Scientist: What kind of surface does this nanobody cover on its target, a DUF2461 domain-containing protein from Bacteroidales?

The target sequence is MKEIIDFFTELAKHNEKTWFDAHKAEYKTVKAQFDAFALEFMKGVEEFDPRVQGLGVNDITYRIYRDLRFTLDKSPYKTWHGVYVCPKGKKSGMSGYYIHFEPATDTYFLCAGLYNPEKDVVKSIREEIMCNGDKVVEALSLCEDFQLPWDKALKKIPAGFSATDKYSDYYRLRSFEIYKPVKKRDVLKKDFLKNALADFRRTYEYNEILNRCYDYAND

The starting nanobody is DVQLVESGGGLVNPGGSLRLSCAASGRISSNYIMGWFRQAPGKEREFVVAIDPGGDTYDAVSLEGRFTISRDNAKNTVYLQINSLRPEDTAVYYCASAPGIFEFLISDGDAYAYWGQGTLVTVSS

Here is the predicted structure of the unmutated complex.
């Protein structure tokens, strides 16, 4: 991880084609190391999530080009990298497991669950909370160090769901990802991937509930 | 099972305006992430603008708000309004979609599952 972090740190300081072309051999080495990490992560997920299988590197990783963000930064290269292990690949829209590396902003995190799912999937998840809310909350209790996006929740209970239900506050969620920040020092540790896999294993029950809801809504 | 078809491209004078359409067919939900990308000759494809299922929009800062995305759910169509056109806006414009994308990936074309064939916009010099 150190060489990967160091490369993206330097790229952020010199984010231009001339510098990148001069360091392209270093990038290729770093990319090969990252791809090896990504494949090891994917294999570790396969051990606990039977929906994850048949994926290759291109299904779980991203290209370095394209760096247009909602800021004034017009740099041509990403200063971050990520690995998204998701059933049927990173573009499926299913609930999966994501690791983020952004050295330039000292931002590293684990993320699981479903980000901004379509309305029919959201409705399916709310119905699951209504019918089996104890199991949903139990699944979340296994990974309480991951945070739900309550800051983006609706202010009121949506139509069709009762405010008197035991877990009615959960109906206000519009997005169902869960985040765990990770420190750079922990990313640099030899056992980082092992620890990340242990954390993601604790999210499996939640991910599986979400993927059943996804299947129901898309069936 | 998903098809995206762009239209509305053509030749435009500098300073003019143009509205592109992306008609979705198949099973694209009005709740999918919808985005516009462009590719100028000899350049990498770049992000222009996107709209998420919640109706929030995301635009490239380098385009200075000249590009506005909107959605008509009844017609299963998204639009790209391009104002104050410049010669450097000359490109093939692509519509793209996905059932869900993490917010930090919305500007990344590698995260989009479905792509149109593109429509050419030429701004005369």
């Amino acid at each position: 991880m150190k060489e990967i972090i160091d490369f993206f740190t330097e790229l952020a300081k010199h984010n231009e084609k001339t510098w990148f072309d001069a360091h392209k051999a270093e990038y290729k080495t770093v990319k090969a190391q990252f791809d090896a990490f990504a494949l090891e992560f994917m294999k570790g997920v396969e051990e606990f999530d039977p929906r994850v299988q048949g994926l290759g590197v291109n299904d779980i990783t991203y290209r370095i080009y394209r760096d247009l963000r909602f800021t004034l930064d017009k740099s041509p290269y990403k200063t971050w990298h990520g690995v998204y292990v998701c059933p049927k690949g990173k573009k499926s829209g299913m609930s999966g497991y994501y690791i983020h590396f952004e050295p330039a902003t000292d931002t590293y995190f684990l993320c699981a669950g479903l980000y901004n799912p379509e309305k029919d999937v959201v409705k399916s998840i709310r119905e699951e909370i209504m019918c089996n809310g104890d199991k949903v909350v139990e699944a979340l209790s296994l990974c309480e160090d991951f945070q739900l996006p309550w800051d983006k929740a609706l202010k009121k209970i949506p139509a069709g769901f009762s405010a008197t239900d035991k877990y009615s506050d959960y109906y206000r969620l519009r997005s169902f990802e869960i985040y765990k920040p990770v420190k750079k020092r922990d990313v640099l540790k030899k056992d980082f991937l092992k620890n990340a896999l242990a954390d993601f294993r604790r999210t499996y029950e939640y991910n599986e509930i979400l993927n059943r809801c996804y299947d129901y809504a898309n069936d | 099972d998903v098809q995206l078809v762009e239209s509305g491209g053509g030749l435009v004078n500098p300073g003019g305006s143009l509205r592109l359409s992306c008609a979705a067919s198949g099973r694209i939900s009005s709740n999918y992430i919808m985005g516009w990308f462009r590719q100028a000759p000899g350049k990498e494809r770049e992000f222009v603008v996107a709209i998420d299922p919640g109706g929030d929009t995301y635009d490239a800062v380098s385009l200075e708000g000249r590009f506005t995305i909107s959605r008509d759910n009844a017609k299963n169509t998204v639009y790209l309004q391009i104002n104050s056109l410049r010669p450097e806006d000359t490109a093939v414009y692509y519509c793209a979609s996905a059932p869900g994308i993490f917010e930090f990936l919305i500007s990344d074309g590698d995260a989009y599952a479905y792509w149109g064939q593109g429509t050419l916009v030429t701004v005369s010099s």

Colleague: It covers aromatic side chains on strands, along with loops rich in charged residues. Every binding outcome here is a judgment computed from predicted structures, with nothing measured. Numbering is sequential along each chain, not by an antibody scheme.

Scientist: The starting design is our baseline. The first trial puts leucine in place of Ser29 and aspartate in place of Tyr32, in CDR1. Ser29 has no regular partner, while Tyr32 rests against target Glu118. How would this change the interaction?

Colleague: It would weaken it, by prediction, and no reliable pose emerges. Aspartate may be repelled by Glu118, though the edits aren't separated.

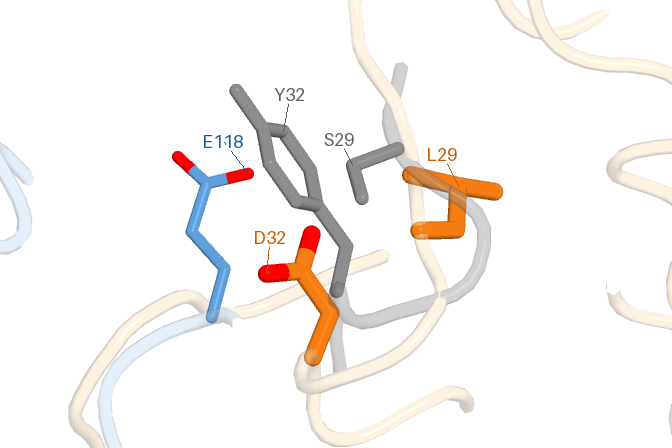
Aspartate in place of Tyr32 and leucine in place of Ser29, with old side chains gray, new ones orange and target Glu118 blue. Dashes in these pictures mark polar contacts in a single prediction; the text goes by what most predictions agree on, which may be fewer bonds.

Scientist: In CDR3, take asparagine in place of Glu103, tyrosine in place of Phe104 and arginine in place of Gly109. Glu103 salt-bridges target Lys152, Phe104 meets target Tyr98 and His100, and Gly109 lacks steady contact. How does binding shift, if at all?

Colleague: Predicted binding shifts downward, with the placement uncertain. Losing the salt bridge or adding a hydroxyl among aromatic rings could contribute.

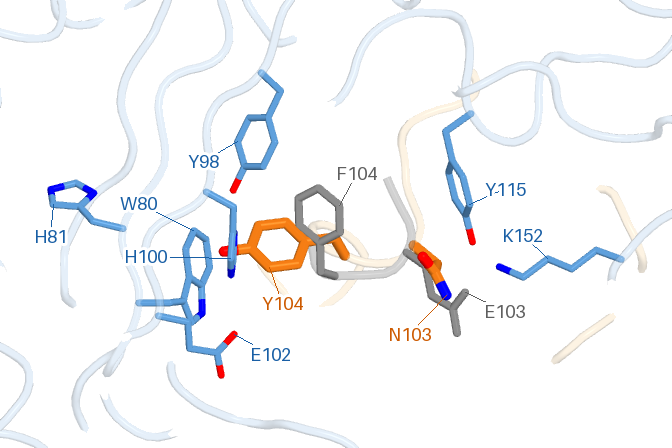
Tyrosine in place of Phe104 and asparagine in place of Glu103, overlaid on the baseline pose with target Tyr98, His100 and Lys152.

Scientist: Consider phenylalanine in place of Tyr58 in CDR2, plus threonine in place of Ile106 and aspartate in place of Ser107 in CDR3. None consistently touches the target beforehand. Is this variant predicted to bind more strongly?

Colleague: No, it appears to bind more weakly, without a dependable pose. The original contacts don't explain why.

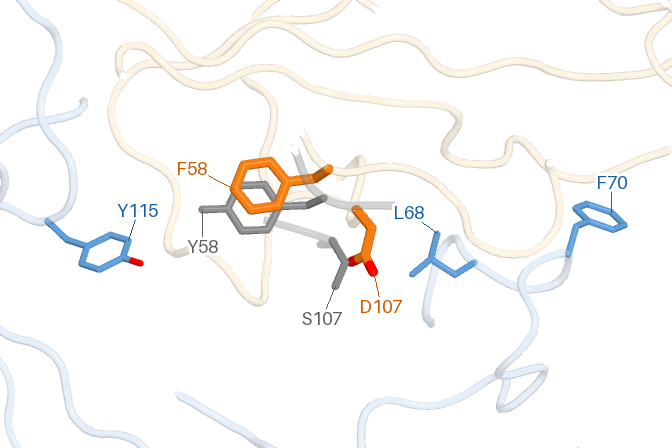
Aspartate in place of Ser107 and phenylalanine in place of Tyr58, with target Leu68, Phe70 and Tyr115.

Scientist: Binder Asp110 lies against target Arg63 and hydrogen-bonds to its backbone. Predict the consequence of isoleucine in place of Asp110, with tyrosine in place of the unengaged Ser29.

Colleague: Probably weaker engagement, with no convincing pose. Isoleucine's side chain offers neither a hydrogen bond nor a charge to complement arginine, which may matter.

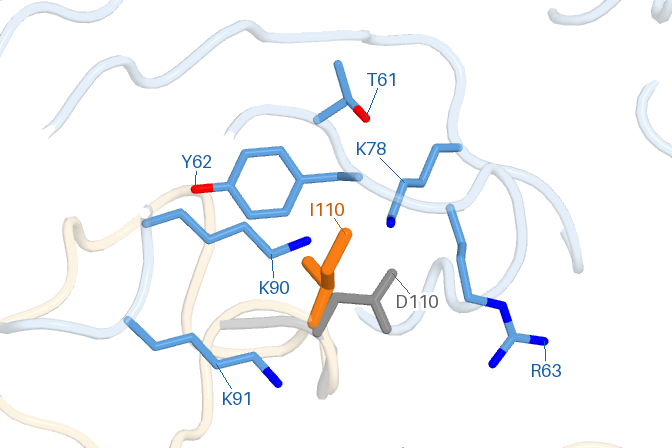
Isoleucine in place of Asp110, overlaid on the baseline pose with target Tyr62, Arg63 and Lys91.

Scientist: How would asparagine in place of Asp56, which has no steady partner in CDR2, and proline in place of Glu103, the partner of target Lys152, change the interaction?

Colleague: They are expected to weaken it, leaving the pose unresolved. Both trials removing Glu103 fare worse, suggesting its charge helps, though neither isolates it.

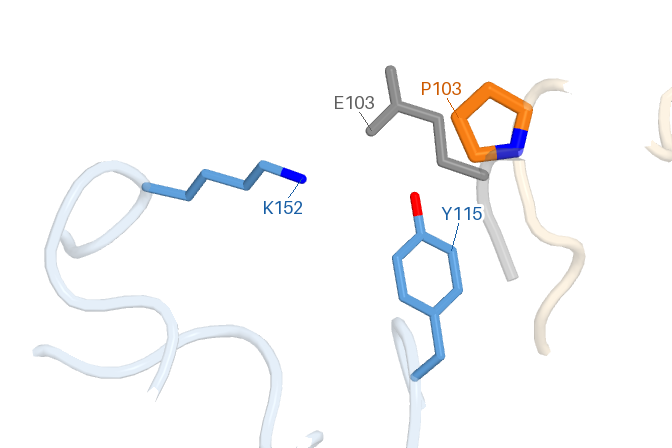
Proline in place of Glu103, with target Tyr115 and Lys152.

Scientist: Still from the starting design, try histidine in place of Pro99, tyrosine in place of Ile101 and isoleucine in place of Asp108. These CDR3 residues respectively touch target Gly93, graze Tyr115 and salt-bridge Lys78. How does binding shift?

Colleague: It doesn't shift appreciably in the prediction, so the baseline stays. His99 hydrogen-bonds to target Glu118, and Tyr101's backbone to target Tyr115 and Asn116. The lost Lys78 salt bridge may offset those gains.

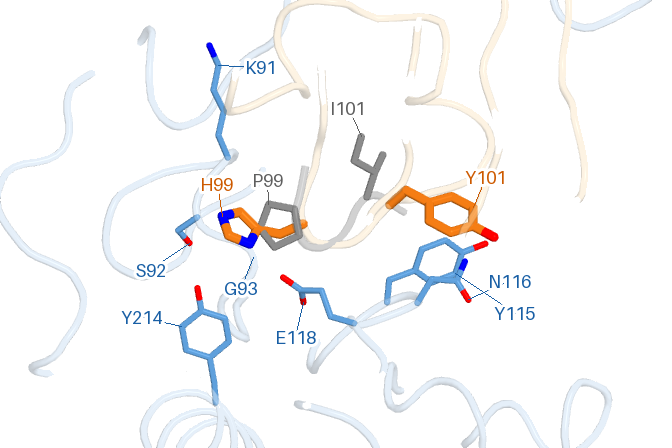
Histidine in place of Pro99 and tyrosine in place of Ile101, with target Gly93, Tyr115, Asn116 and Glu118.

Scientist: Now take arginine in place of Pro99, beside target Gly93, and valine in place of Ile101, which grazes target Tyr115. Is stronger binding predicted?

Colleague: Yes, it appears to bind far more strongly, and this becomes the baseline. Arg99 salt-bridges target Glu118 and hydrogen-bonds to the target's helical Tyr214 and Asn218. Val101's backbone bonds to target Asn116, and binder Asn31 to target Lys119. Arginine's reach and charge plausibly suit this polar patch, although valine may share the credit.

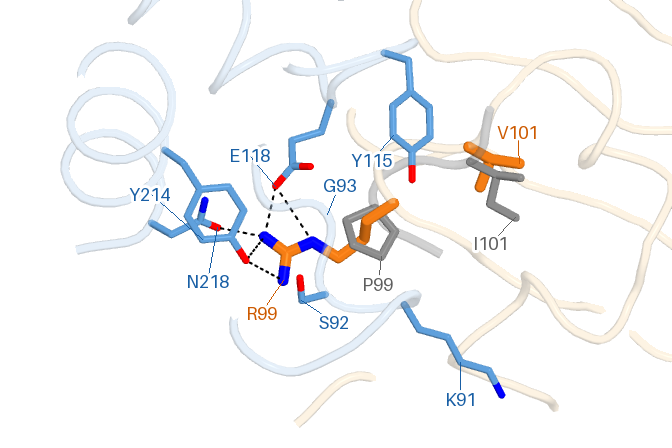
Arginine in place of Pro99 and valine in place of Ile101, with target Tyr115, Glu118, Tyr214 and Asn218.

Scientist: Predict the consequence of leucine in place of Gly54 and proline in place of Phe104. Gly54, in CDR2, lacks a partner, while Phe104 nestles against target Trp80, Tyr98 and His100.

Colleague: Probably weaker engagement. Leu54 reaches target Arg174, but Pro104 keeps only Trp80. Proline seems too small to cover this aromatic patch.

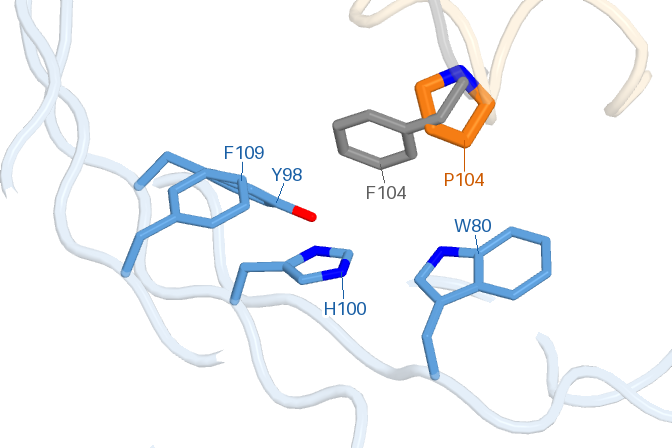
Proline in place of Phe104, with target Trp80, Tyr98, His100 and Phe109.

Scientist: In CDR2, Asp52 brushes target Asn116 and Arg174, and Tyr58 makes no lasting contact. How would asparagine in place of Asp52 and phenylalanine in place of Tyr58 change the interaction?

Colleague: They would strengthen it, as modelled, and both carry forward. Asn52 hydrogen-bonds to Asn116, while Phe58 remains unengaged. An amide can both donate and accept hydrogen bonds, which may explain the gain, though neither edit is tested alone.

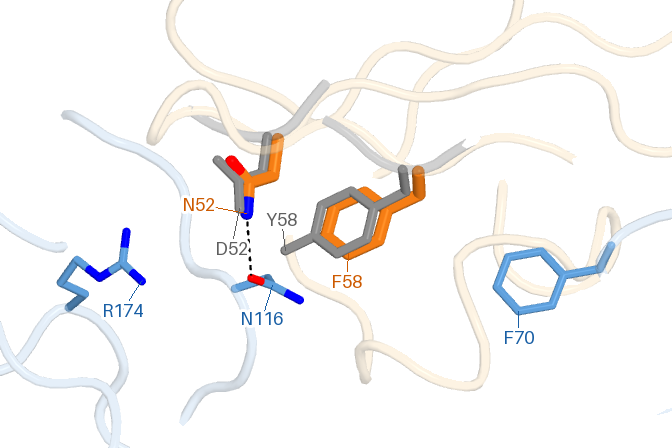
Asparagine in place of Asp52 and phenylalanine in place of Tyr58, with target Phe70, Asn116 and Arg174.

Scientist: Take tyrosine in place of Arg99 and lysine in place of Gly100. Arg99 engages target Ser92, Glu118, Tyr214 and Asn218, and Gly100 skims target Tyr115 through Pro117. How does binding shift?

Colleague: It shifts sharply downward in the prediction, with no trustworthy pose. Tyrosine cannot keep the salt bridge, and lysine may crowd the target loop.

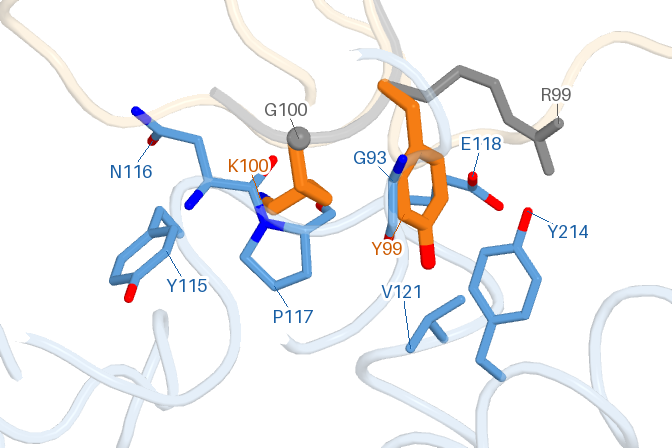
Tyrosine in place of Arg99 and lysine in place of Gly100, overlaid on the baseline pose with target Tyr115, Glu118 and Tyr214.

Scientist: Consider threonine in place of both Ile28 and Ile33 in CDR1, with proline in place of Phe102 in CDR3. Ile28 has no steady partner, Ile33 grazes target Asn116, and Phe102 contacts target Tyr98, Cys111 and Tyr115. Is stronger binding predicted?

Colleague: Yes, it appears stronger, and all three join the baseline. Neither threonine holds a contact, and Pro102 keeps only Tyr115. Binder Pro53 now meets target Pro117 and Glu118, and binder Glu103 bonds to Asn116, while CDR1 loses bonds to target Lys119 and Asp120. Proline might stiffen CDR3 usefully, but the contacts don't settle the cause.

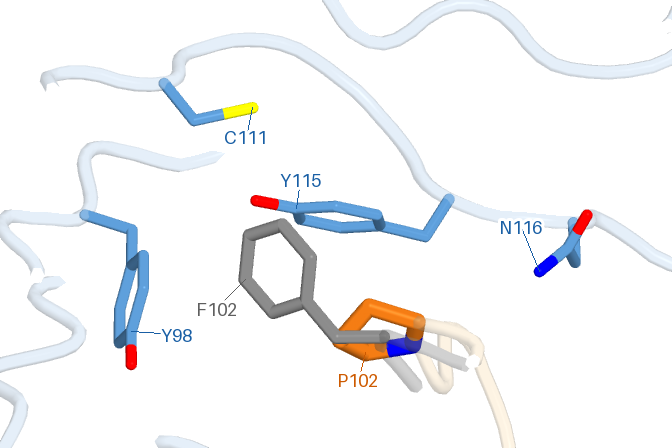
Proline in place of Phe102, with target Tyr98, Cys111, Tyr115 and Asn116.

Scientist: Predict the consequence of asparagine in place of Gly100, isoleucine in place of Pro102 and glutamate in place of Gly109. Gly100 skims target Gly93 and Tyr115, Pro102 rests on Tyr115, and Gly109's backbone bonds to target Asp67.

Colleague: Probably weaker engagement. Asn100 and Ile102 add packing, and Glu109 salt-bridges target Arg63. However, the pose moves, and the binder's framework Phe37 and Arg45 lose Asp67. Larger side chains may gain local contacts at the expense of overall fit.

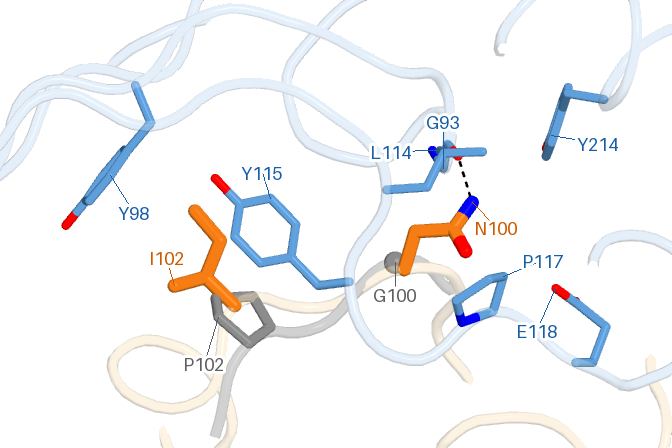
Asparagine in place of Gly100 and isoleucine in place of Pro102, with target Gly93, Tyr98, Leu114 and Tyr115.

Scientist: Binder Asn31 grazes target Glu118, while Arg99 bonds to target Glu118, Tyr214 and Asn218. How would histidine in place of Asn31 and asparagine in place of Arg99 change the interaction?

Colleague: They are predicted to weaken it greatly. His31 hydrogen-bonds to Glu118, but Asn99 merely rests on target Gly93, and binder Tyr112 loses its bond to target Lys91. Short, neutral asparagine apparently cannot stand in for arginine.

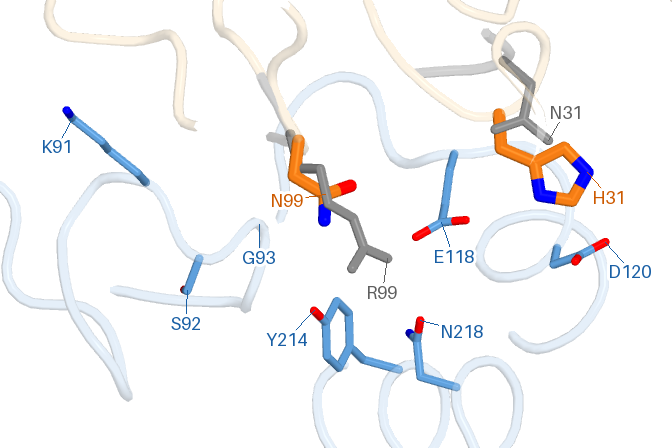
Asparagine in place of Arg99 and histidine in place of Asn31, with target Gly93, Glu118, Tyr214 and Asn218.

Scientist: Take glutamate in place of Tyr32, phenylalanine in place of Gly100 and tyrosine in place of Leu105. Tyr32 contacts target Glu118, Gly100 skims target Gly93 and Tyr115, and Leu105 sits against target Tyr62 and Trp80. How does binding shift?

Colleague: Computed binding shifts far downward, and no credible pose results. Repulsion from Glu118 and crowding by the new rings are both possible.

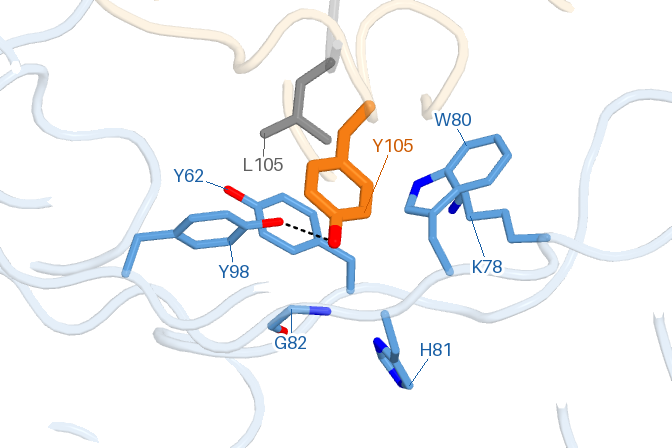
Tyrosine in place of Leu105, with target Tyr62, Trp80 and Tyr98.

Scientist: Which design is best overall?

Colleague: The one carrying Thr28, Thr33, Asn52, Phe58, Arg99, Val101 and Pro102. It is predicted to bind far better than the start, with a confidently modelled interface.

Its sequence is DVQLVESGGGLVNPGGSLRLSCAASGRTSSNYTMGWFRQAPGKEREFVVAINPGGDTFDAVSLEGRFTISRDNAKNTVYLQINSLRPEDTAVYYCASARGVPEFLISDGDAYAYWGQGTLVTVSS

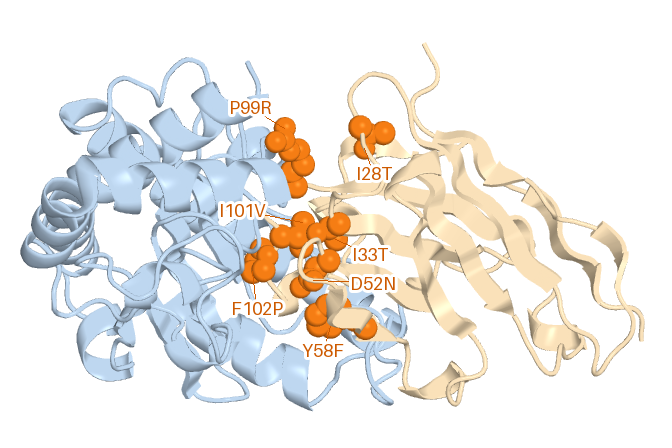
The whole final complex, with the target pale blue, the binder pale orange and side chains changed from the start as orange spheres.

Scientist: What does this target want from a binder?

Colleague: The predictions favor an interface led by CDR3, with long, positive Arg99 reaching target Glu118, Tyr214 and Asn218. They favor hydrophobic Phe104 and Leu105 against the target's aromatics, and acidic Glu103, Asp108 and Asp110 facing target Lys152, Lys78 and Arg63. An amide at binder position 52 appears to suit target Asn116, and position 102 needs no aromatic ring.

They disfavor variants that replace Arg99, enlarge Gly100 or Gly109, or put an acid at binder position 32 near target Glu118. Because the edits come in groups, each single-position preference remains an inference.